# Substitutions in a minibinder against a Streptosporangiaceae histone acetyltransferase

The target is a histone acetyltransferase from Streptosporangiaceae.

Target sequence: MNDLVSPQIRRGWLDDAAAVRGVFLAATADMPYLRDTEPDAGTPEWISGFLACGYSHELWVTELRGQIVAFATLSIDQLGHLFVTPGFQRQGIGTDLIVHAQRARPEGLRLHTFQRNAGACRFYERHGFTVSELDDEPGEPDVTYSWRDQPPAQ

Starting binder sequence: MSNEEKLKEFFEEEYKKARKEALRRKKESAVVDEMYKLKMAARRKIRELAPDDPEGIKALAREAMKMLFEKARELLKEVAQ

Predicted complex (target, then binder):
Amino acid sequence: MNDLVSPQIRRGWLDDAAAVRGVFLAATADMPYLRDTEPDAGTPEWISGFLACGYSHELWVTELRGQIVAFATLSIDQLGHLFVTPGFQRQGIGTDLIVHAQRARPEGLRLHTFQRNAGACRFYERHGFTVSELDDEPGEPDVTYSWRDQPPAQ
Amino acid sequence: MSNEEKLKEFFEEEYKKARKEALRRKKESAVVDEMYKLKMAARRKIRELAPDDPEGIKALAREAMKMLFEKARELLKEVAQ
């Protein structure tokens, strides 16, 4: 009973496209600059294209009571996407996904986000990511965050 | 040339640079790095081609992402050789 009411992370596949698309659209409703970069994220065509890059390109979804409420993508050692449906934010779902990604890539994980997205920047910093590169190019400056697992002190 | 044709030409030129760098590094992670750089370069070019045109930007971004996935898949195979 308890497992049925708690969020569960699993591999996502093409059949999850409608739900992943819904999460993307809901999470980016006020972020035209993200939608304009990848307007078809989560469509069957986009998911097929992403997964066709190989096994090292992974889609992960979070299910809660049979509903997909979040997704993340990994491309080798890069976290490409992490989105949570607005009504489900602040419930640890994003934390569970980032921790899952860190466990999947203990030797190193990287991501990019726009510098203006202060909430995302604070979120990743809270999870042990540090700035490894700033791109101050005019238009939309971004930042690269890096993380790696540190073994327990010996 | 149409905006789509201009984008394709730009993308192919930038891809040549990305491919050279990824092959020099000979790592799958290098492919992902270069494809991110190419995506962002394409994003900037699209806004140059279609300023203040949200539907035009989206249409061009769809084409760019299609090309990006195709090239990423090809280059990942090439690096794995």
């Amino acid at each position: 009973m308890n497992d049925l009411v708690s969020p569960q992370i699993r591999r996502g596949w093409l059949d999850d496209a409608a739900a992943v698309r819904g999460v993307f659209l809901a999470a980016t409703a006020d972020m035209p600059y993200l939608r304009d970069t990848e307007p078809d994220a989560g469509t069957p065509e986009w998911i097929s294209g992403f997964l066709a890059c190989g096994y090292s390109h992974e889609l992960w979804v979070t299910e809660l009571r049979g509903q997909i409420v979040a997704f993340a993508t990994l491309s080798i050692d890069q976290l490409g996407h992490l989105f949570v449906t607005p009504g489900f934010q602040r419930q640890g779902i994003g934390t569970d996904l980032i921790v899952h990604a860190q466990r999947a890539r203990p030797e190193g994980l990287r991501l990019h986000t726009f510098q203006r997205n202060a909430g995302a920047c604070r979120f990743y910093e809270r999870h042990g990511f540090t700035v490894s590169e700033l791109d101050d190019e005019p238009g939309e400056p971004d930042v690269t965050y890096s993380w790696r697992d540190q073994p327990p002190a010996q | 040339m149409s905006n789509e044709e201009k984008l394709k030409e730009f993308f192919e030129e930038e891809y040549k640079k990305a491919r050279k760098e990824a092959l020099r590094r000979k790592k799958e992670s290098a492919v992902v790095d270069e494809m991110y750089k190419l995506k962002m370069a394409a994003r900037r070019k699209i806004r140059e081609l279609a300023p203040d045109d949200p539907e035009g930007i989206k249409a061009l971004a769809r084409e760019a992402m299609k090309m990006l996935f195709e090239k990423a898949r090809e280059l990942l195979k090439e690096v794995a050789q």

All structures and binding effects described here are computational predictions, not experimental measurements.

(1) With K39T included, the binder is predicted to fall far short of the starting design, which serves as the template. Binder Lys39, in helix 2, lies against target Thr37 and forms a salt bridge with target Glu38. The short, neutral threonine keeps neither contact. Binder Arg43 picks up a bridge to Glu38 but loses its hydrogen bond to Thr37, and the rearrangement apparently cannot replace the lysine.

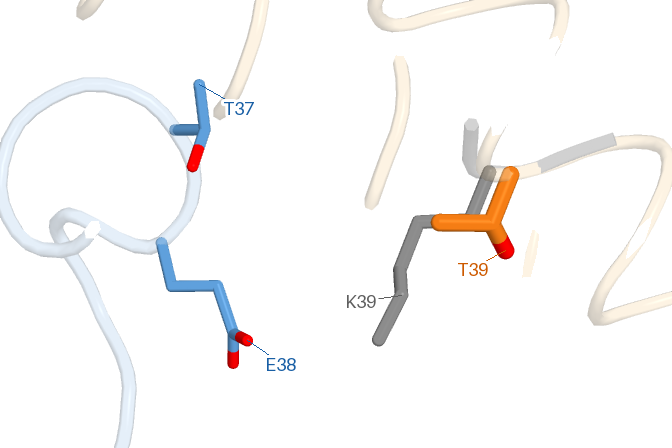
K39T beside target Thr37 and Glu38, with the old side chain in gray, the new one in orange and target residues in blue. In every panel, a dashed line is a polar contact in that particular model; the discussion ignores those that don't recur across predictions.

(2) For R73Q, the predicted direction of binding is downward. Binder Arg73, in helix 3, rests on target Ala52 and Cys53. Glutamine retains both contacts and adds a hydrogen bond to the backbone of target Gly49, so the contacts do not explain the decline.

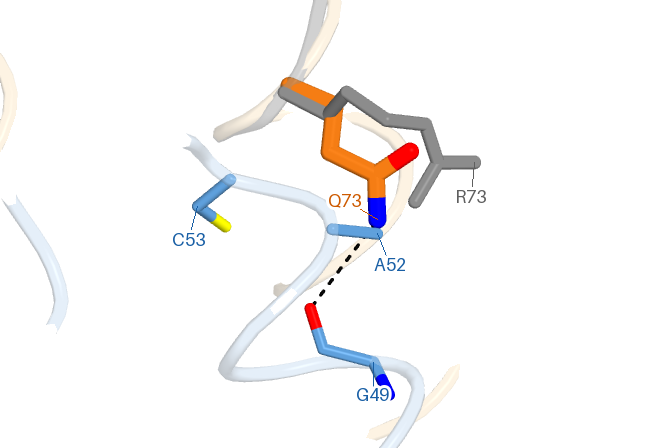
R73Q with target Gly49, Ala52 and Cys53.

(3) The binder bearing I57K/M65F/R73E is modelled to engage the target far less tightly than the template does. Along binder helix 3, Lys57 loses the contact isoleucine made with target Asp36, position 65 shifts from target Glu38 to Trp46, and Glu73 only grazes target Ala52 and Cys53. Binder Arg47 also loses its salt bridge to Asp36. The drop cannot be assigned to any one substitution.

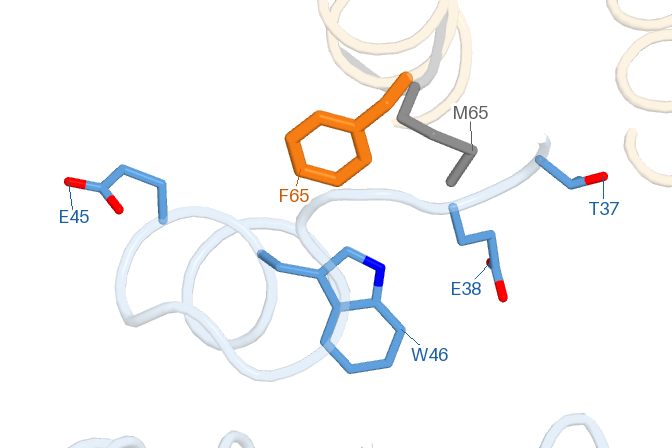
M65F among target Thr37, Glu38, Glu45 and Trp46.

(4) Against the target, the S29A/R44F/F69I variant is predicted to perform far worse than the template, and no reliable bound arrangement emerges. In the template, binder Ser29 and Arg44 of helix 2 make only marginal contact, whereas Phe69 of helix 3 sits on target Trp46, Gly49 and Phe50. Removing its ring from this aromatic patch is a plausible cause, although the other substitutions may contribute.

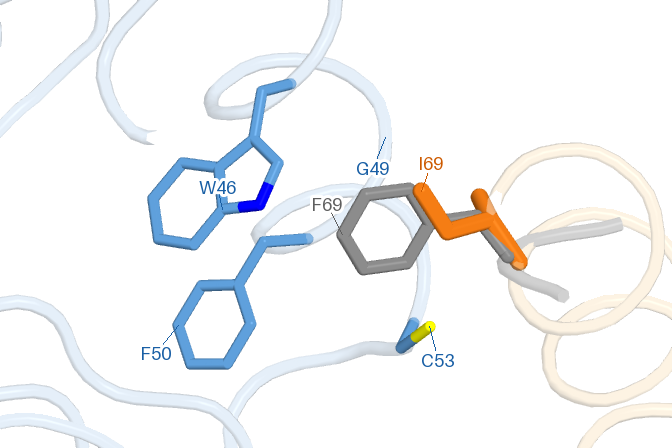
F69I with target Trp46, Gly49, Phe50 and Cys53.

(5) R62F/F69V/R73V is expected to weaken the complex greatly. These helix 3 substitutions remove the binder arginine that pairs with target Asp40, the ring covering the aromatic patch, and the long side chain lying on target Ala52 and Cys53. The variant cannot be placed on the target with confidence, and the individual effects are unresolved.

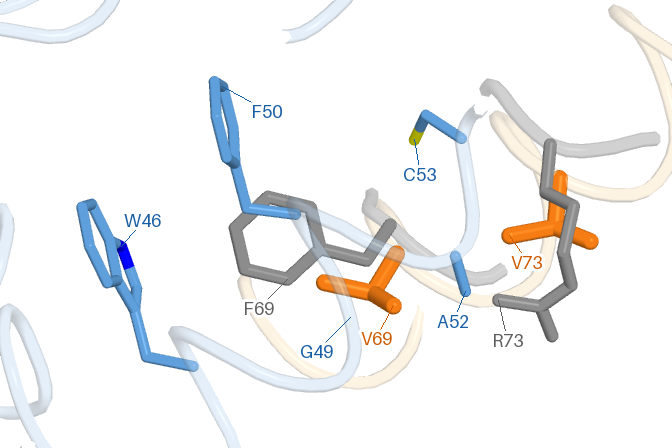
F69V and R73V with target Trp46, Gly49, Phe50, Ala52 and Cys53.

(6) The D33Q variant is about the same as the template in computed binding. Binder Asp33, in helix 2, forms a salt bridge with target Arg110, and glutamine still touches that residue without pairing charges. Binder Arg43 also gains contact with target Phe114. The bridge appears dispensable in this setting, but with no clear gain the template keeps Asp33.

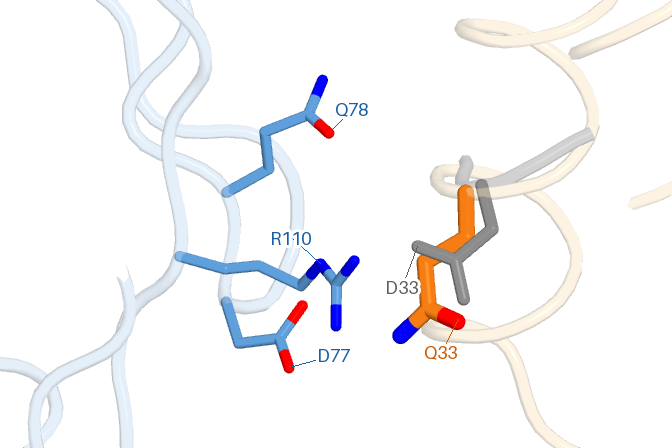
D33Q near target Asp77, Gln78 and Arg110.

(7) With R47T in place, the binder is predicted to track the template closely. Threonine removes the salt bridge from binder helix 2 to target Asp36, while binder Lys58 and Ala61 settle against target Asp36 and Thr37, respectively. Either the bridge contributes little or such adjustments offset its loss. The substitution is not carried forward.

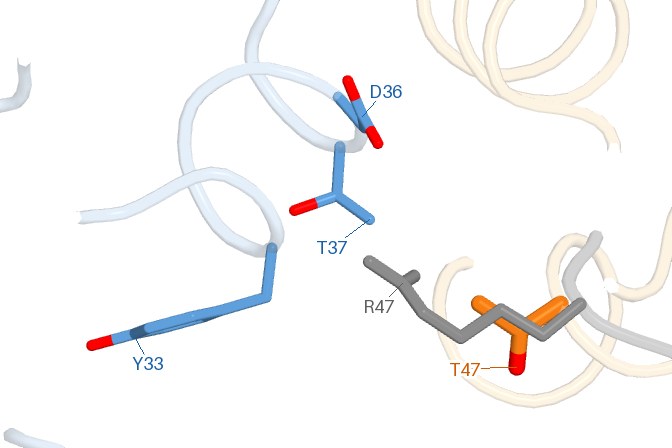
R47T near target Tyr33, Asp36 and Thr37.

(8) For F69K, predicted binding moves sharply downward, and no dependable model of the complex results. This variant isolates binder position 69. A flexible, charged lysine is probably a poor replacement for a flat, nonpolar ring on target Trp46, Gly49 and Phe50, where glycine's lack of a side chain allows close approach and burying a charge would be costly.

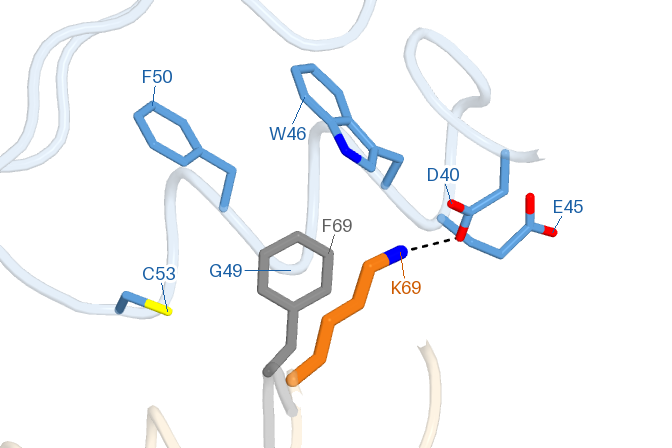
F69K with target Trp46, Gly49, Phe50 and neighbouring residues.

(9) The binder bearing P54E/R62F/A64L is computed to hold the target far less tightly than the template does. Binder Phe62 scarcely reaches target Asp40, with which arginine formed a salt bridge, and binder Lys58 leaves target Pro39. Positions 54 and 64, also in helix 3, have no stable target contact before or after, but could alter the binder's own fold. The cause remains open.

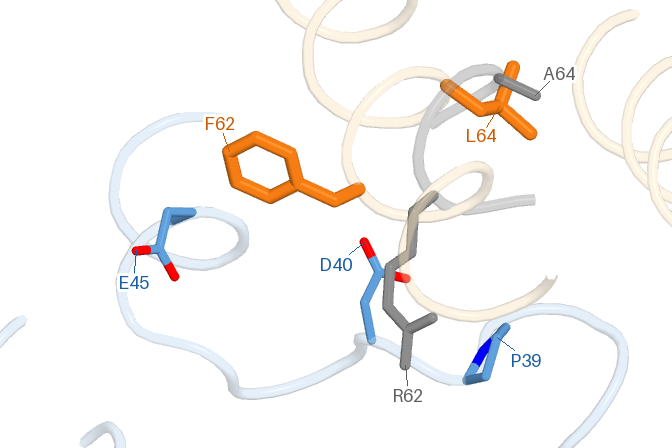
R62F and A64L with target Pro39, Asp40 and Glu45.

(10) Against the target, the K39F variant is expected to perform much worse than the template. The ring only brushes target Thr37 and Glu38, and new contacts from binder Met40, Arg43 and Arg47 do not compensate. Since both a small polar residue and a large aromatic one fare poorly, position 39 probably depends on lysine's charge pairing with Glu38.

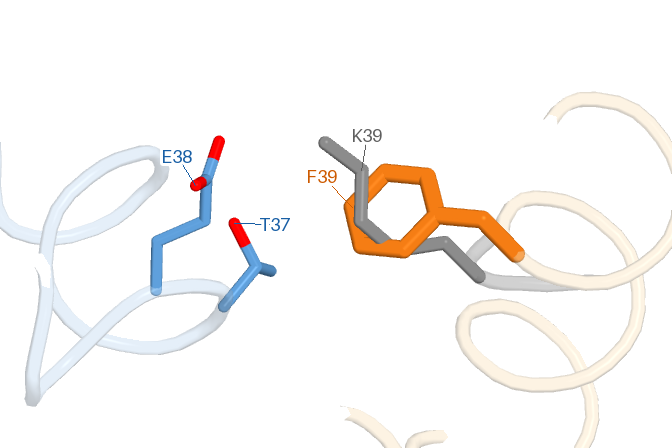
K39F beside target Thr37 and Glu38.

(11) I57R is expected to leave the strength of the complex essentially unchanged. Binder Ile57 leans on target Asp36, while arginine makes only glancing contact and forms no salt bridge despite its complementary charge. The bridge from binder Arg47 to Asp36 also disappears, again suggesting that it matters little. The template retains Ile57.

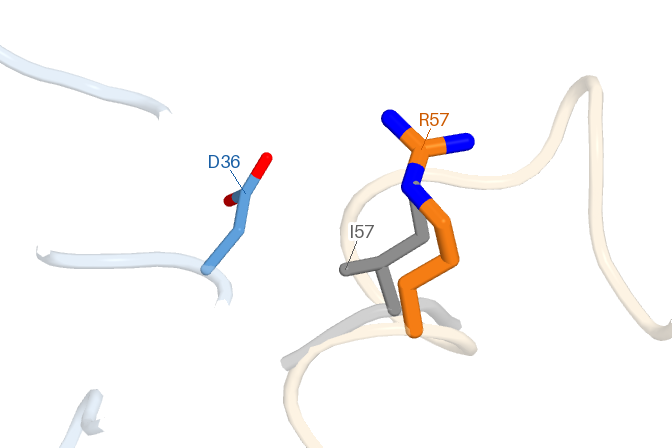
I57R beside target Asp36.

(12) The Y36K variant is predicted to be a much weaker binder than the template. Binder Tyr36, in helix 2, lies against target His112 and hydrogen-bonds to target Asp142. Lysine keeps the His112 contact but makes no bond to Asp142, and binder Lys39 and Arg43 loosen their hold on target Thr37. The missing link to Asp142 is a likely contributor.

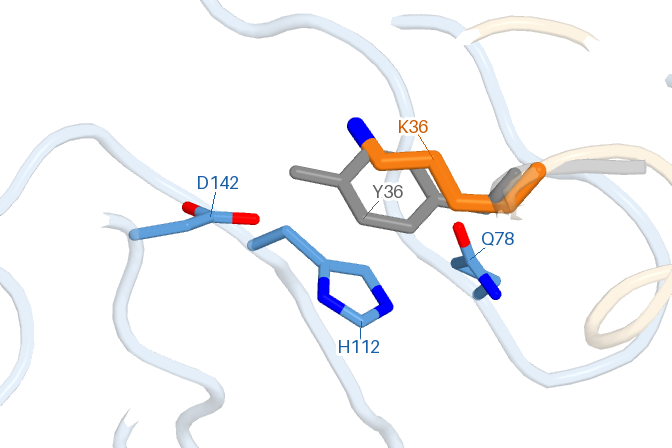
Y36K with target Gln78, His112 and Asp142.

(13) With A72K included, the binder is predicted to outbind the template. Binder Ala72, in helix 3, hardly reaches target Cys53. The longer lysine lies along target Cys53 and His57 and hydrogen-bonds to the histidine. It appears to extend the interface beside the aromatic patch without sacrificing existing contacts. This variant becomes the template.

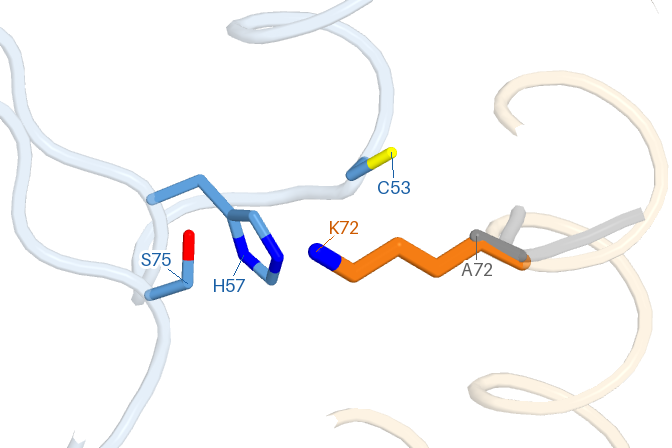
A72K with target Cys53, His57 and Ser75.

(14) For M65H, computed binding moves downward from the new template. Histidine touches target Glu38 from binder helix 3, as methionine did, but binder Lys39 loses contact with target Thr37, and binder Met40 with target Phe114. A rigid, polar ring may fit less readily than flexible methionine, although the direct contact offers no explanation.

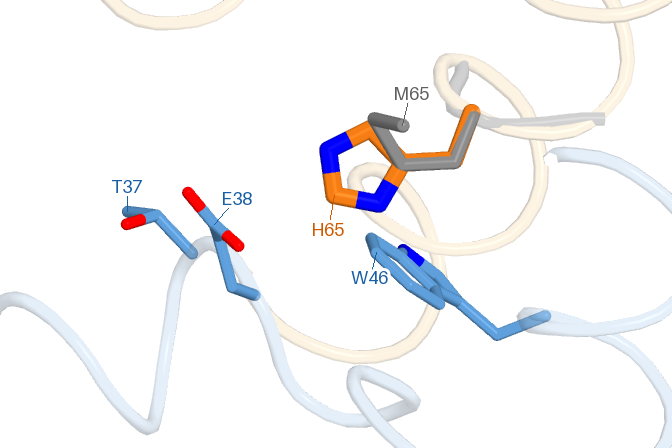
M65H near target Thr37, Glu38 and Trp46.

(15) The binder bearing F69M is modelled to engage the target less tightly than the template does. Methionine still covers target Gly49 and Phe50 but loses target Trp46. The penalty is milder than that of lysine on the earlier template, suggesting that a nonpolar chain does part of the job while the aromatic ring covers the patch more fully.

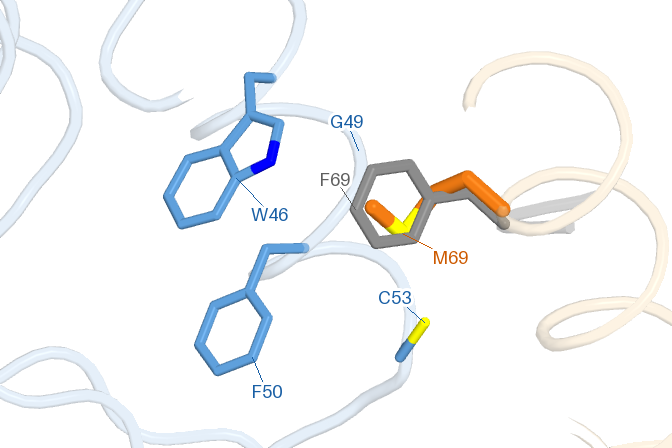
F69M with target Trp46, Gly49, Phe50 and Cys53.

(16) Against the target, the E28L/Y36R/R62F variant is predicted to perform better than the template. In binder helix 2, Leu28 keeps the contact with target Ile76 and adds target Tyr55, a surface suited to a nonpolar side chain. Binder Arg36 stays on target His112 and replaces the hydrogen bond to Asp142 with a salt bridge. Binder Phe62 gives up the bridge to target Asp40 but makes a backbone hydrogen bond to it and rests against both Asp40 and Glu45. R62F also occurs in variants 5 and 9, never alone, so its own effect is unknown. All three substitutions join A72K in the template.

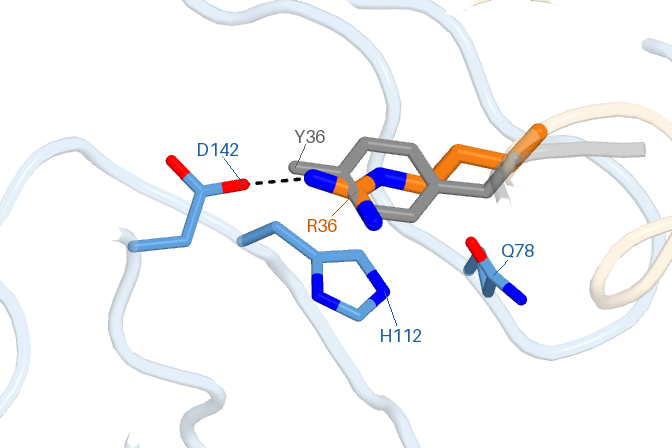
Y36R with target Gln78, His112 and Asp142.

(17) The reversion R36Y is expected to weaken the complex. The salt bridge with target Asp142 returns to a hydrogen bond, and binder Leu28, Met40 and Met65 lose contact with target Tyr55, Thr37 and Glu45, respectively. This isolates a benefit of Arg36 in the present template. Given the result with lysine, charge alone seems insufficient: arginine's long side chain and flat tip may allow it to meet both His112 and Asp142.

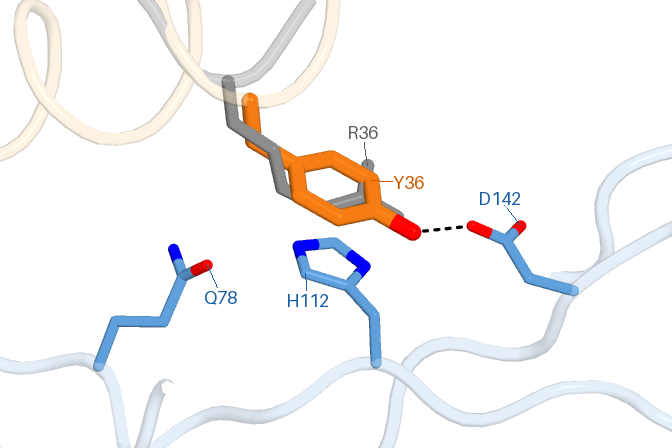
R36Y with target Gln78, His112 and Asp142.

(18) The R44E variant is computed to be a far weaker binder than the template, and its placement on the target is uncertain. Binder Arg44, marginal in the starting design, forms a salt bridge with target Glu137 in the current template. Reversing the charge removes that pairing and probably introduces repulsion.

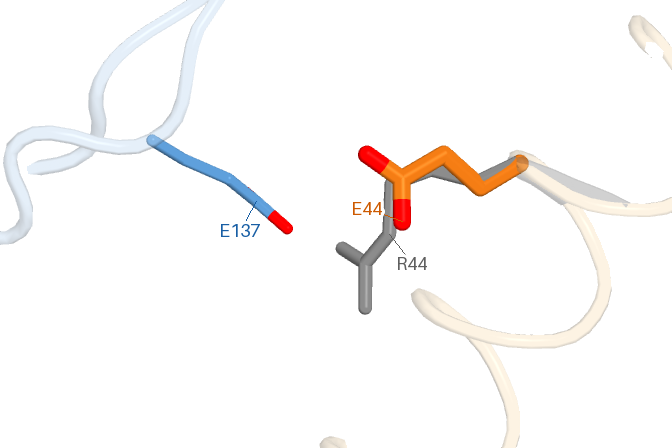
R44E, laid onto the template's pose, beside target Glu137.

(19) With K39R/K72F/K77R included, the binder is predicted to underperform the template. Binder Arg39 touches target Glu38 without the salt bridge lysine made. Binder Phe72 stays against target Cys53 and His57 but loses the hydrogen bond, while binder Arg77, in helix 3, makes fuller contact with target Tyr55. The lost polar bonds may outweigh the added packing, but the effects are not separated.

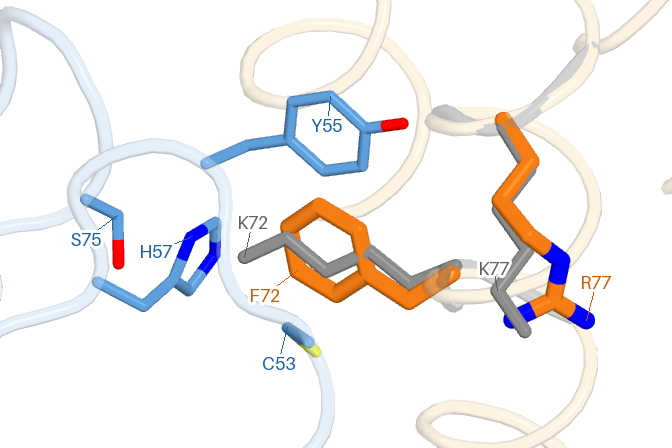
K72F and K77R with target Cys53, Tyr55, His57 and Ser75.

The best design overall is variant 16, which carries E28L/Y36R/R62F/A72K. It is predicted to bind far better than the starting design, and its interface is modelled with confidence.

Final binder sequence: MSNEEKLKEFFEEEYKKARKEALRRKKLSAVVDEMRKLKMAARRKIRELAPDDPEGIKALAFEAMKMLFEKKRELLKEVAQ

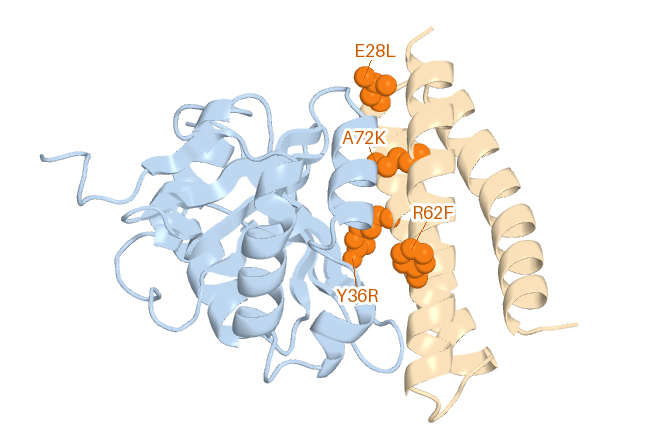
The final complex, with the target in pale blue, the binder in pale orange and side chains that differ from the start as orange spheres.

The predictions favor a binder that combines a nonpolar anchor on helix 3 with well-placed positive charges on helix 2. The anchor is Phe69, seated on target Trp46, Gly49, Phe50 and Cys53. Around it, the preferred binder residues are lysine at 72, which reaches and hydrogen-bonds to target His57, arginine over glutamine at 73, and methionine over histidine at 65. On helix 2, the predictions favor Arg36, Lys39 and Arg44, paired with target Asp142, Glu38 and Glu137, respectively. Binder Leu28 and Phe62 add packing in the best design, although neither is assessed alone.

Binder positions 33, 47 and 57 each tolerate the single substitution tried, so not every modelled salt bridge is essential. The changes to avoid, according to the predictions, are replacing the ring at 69, placing an acidic residue at 44, and using side chains at 36 or 39 that fail to bond with their acidic partners on the target, even when they carry a positive charge.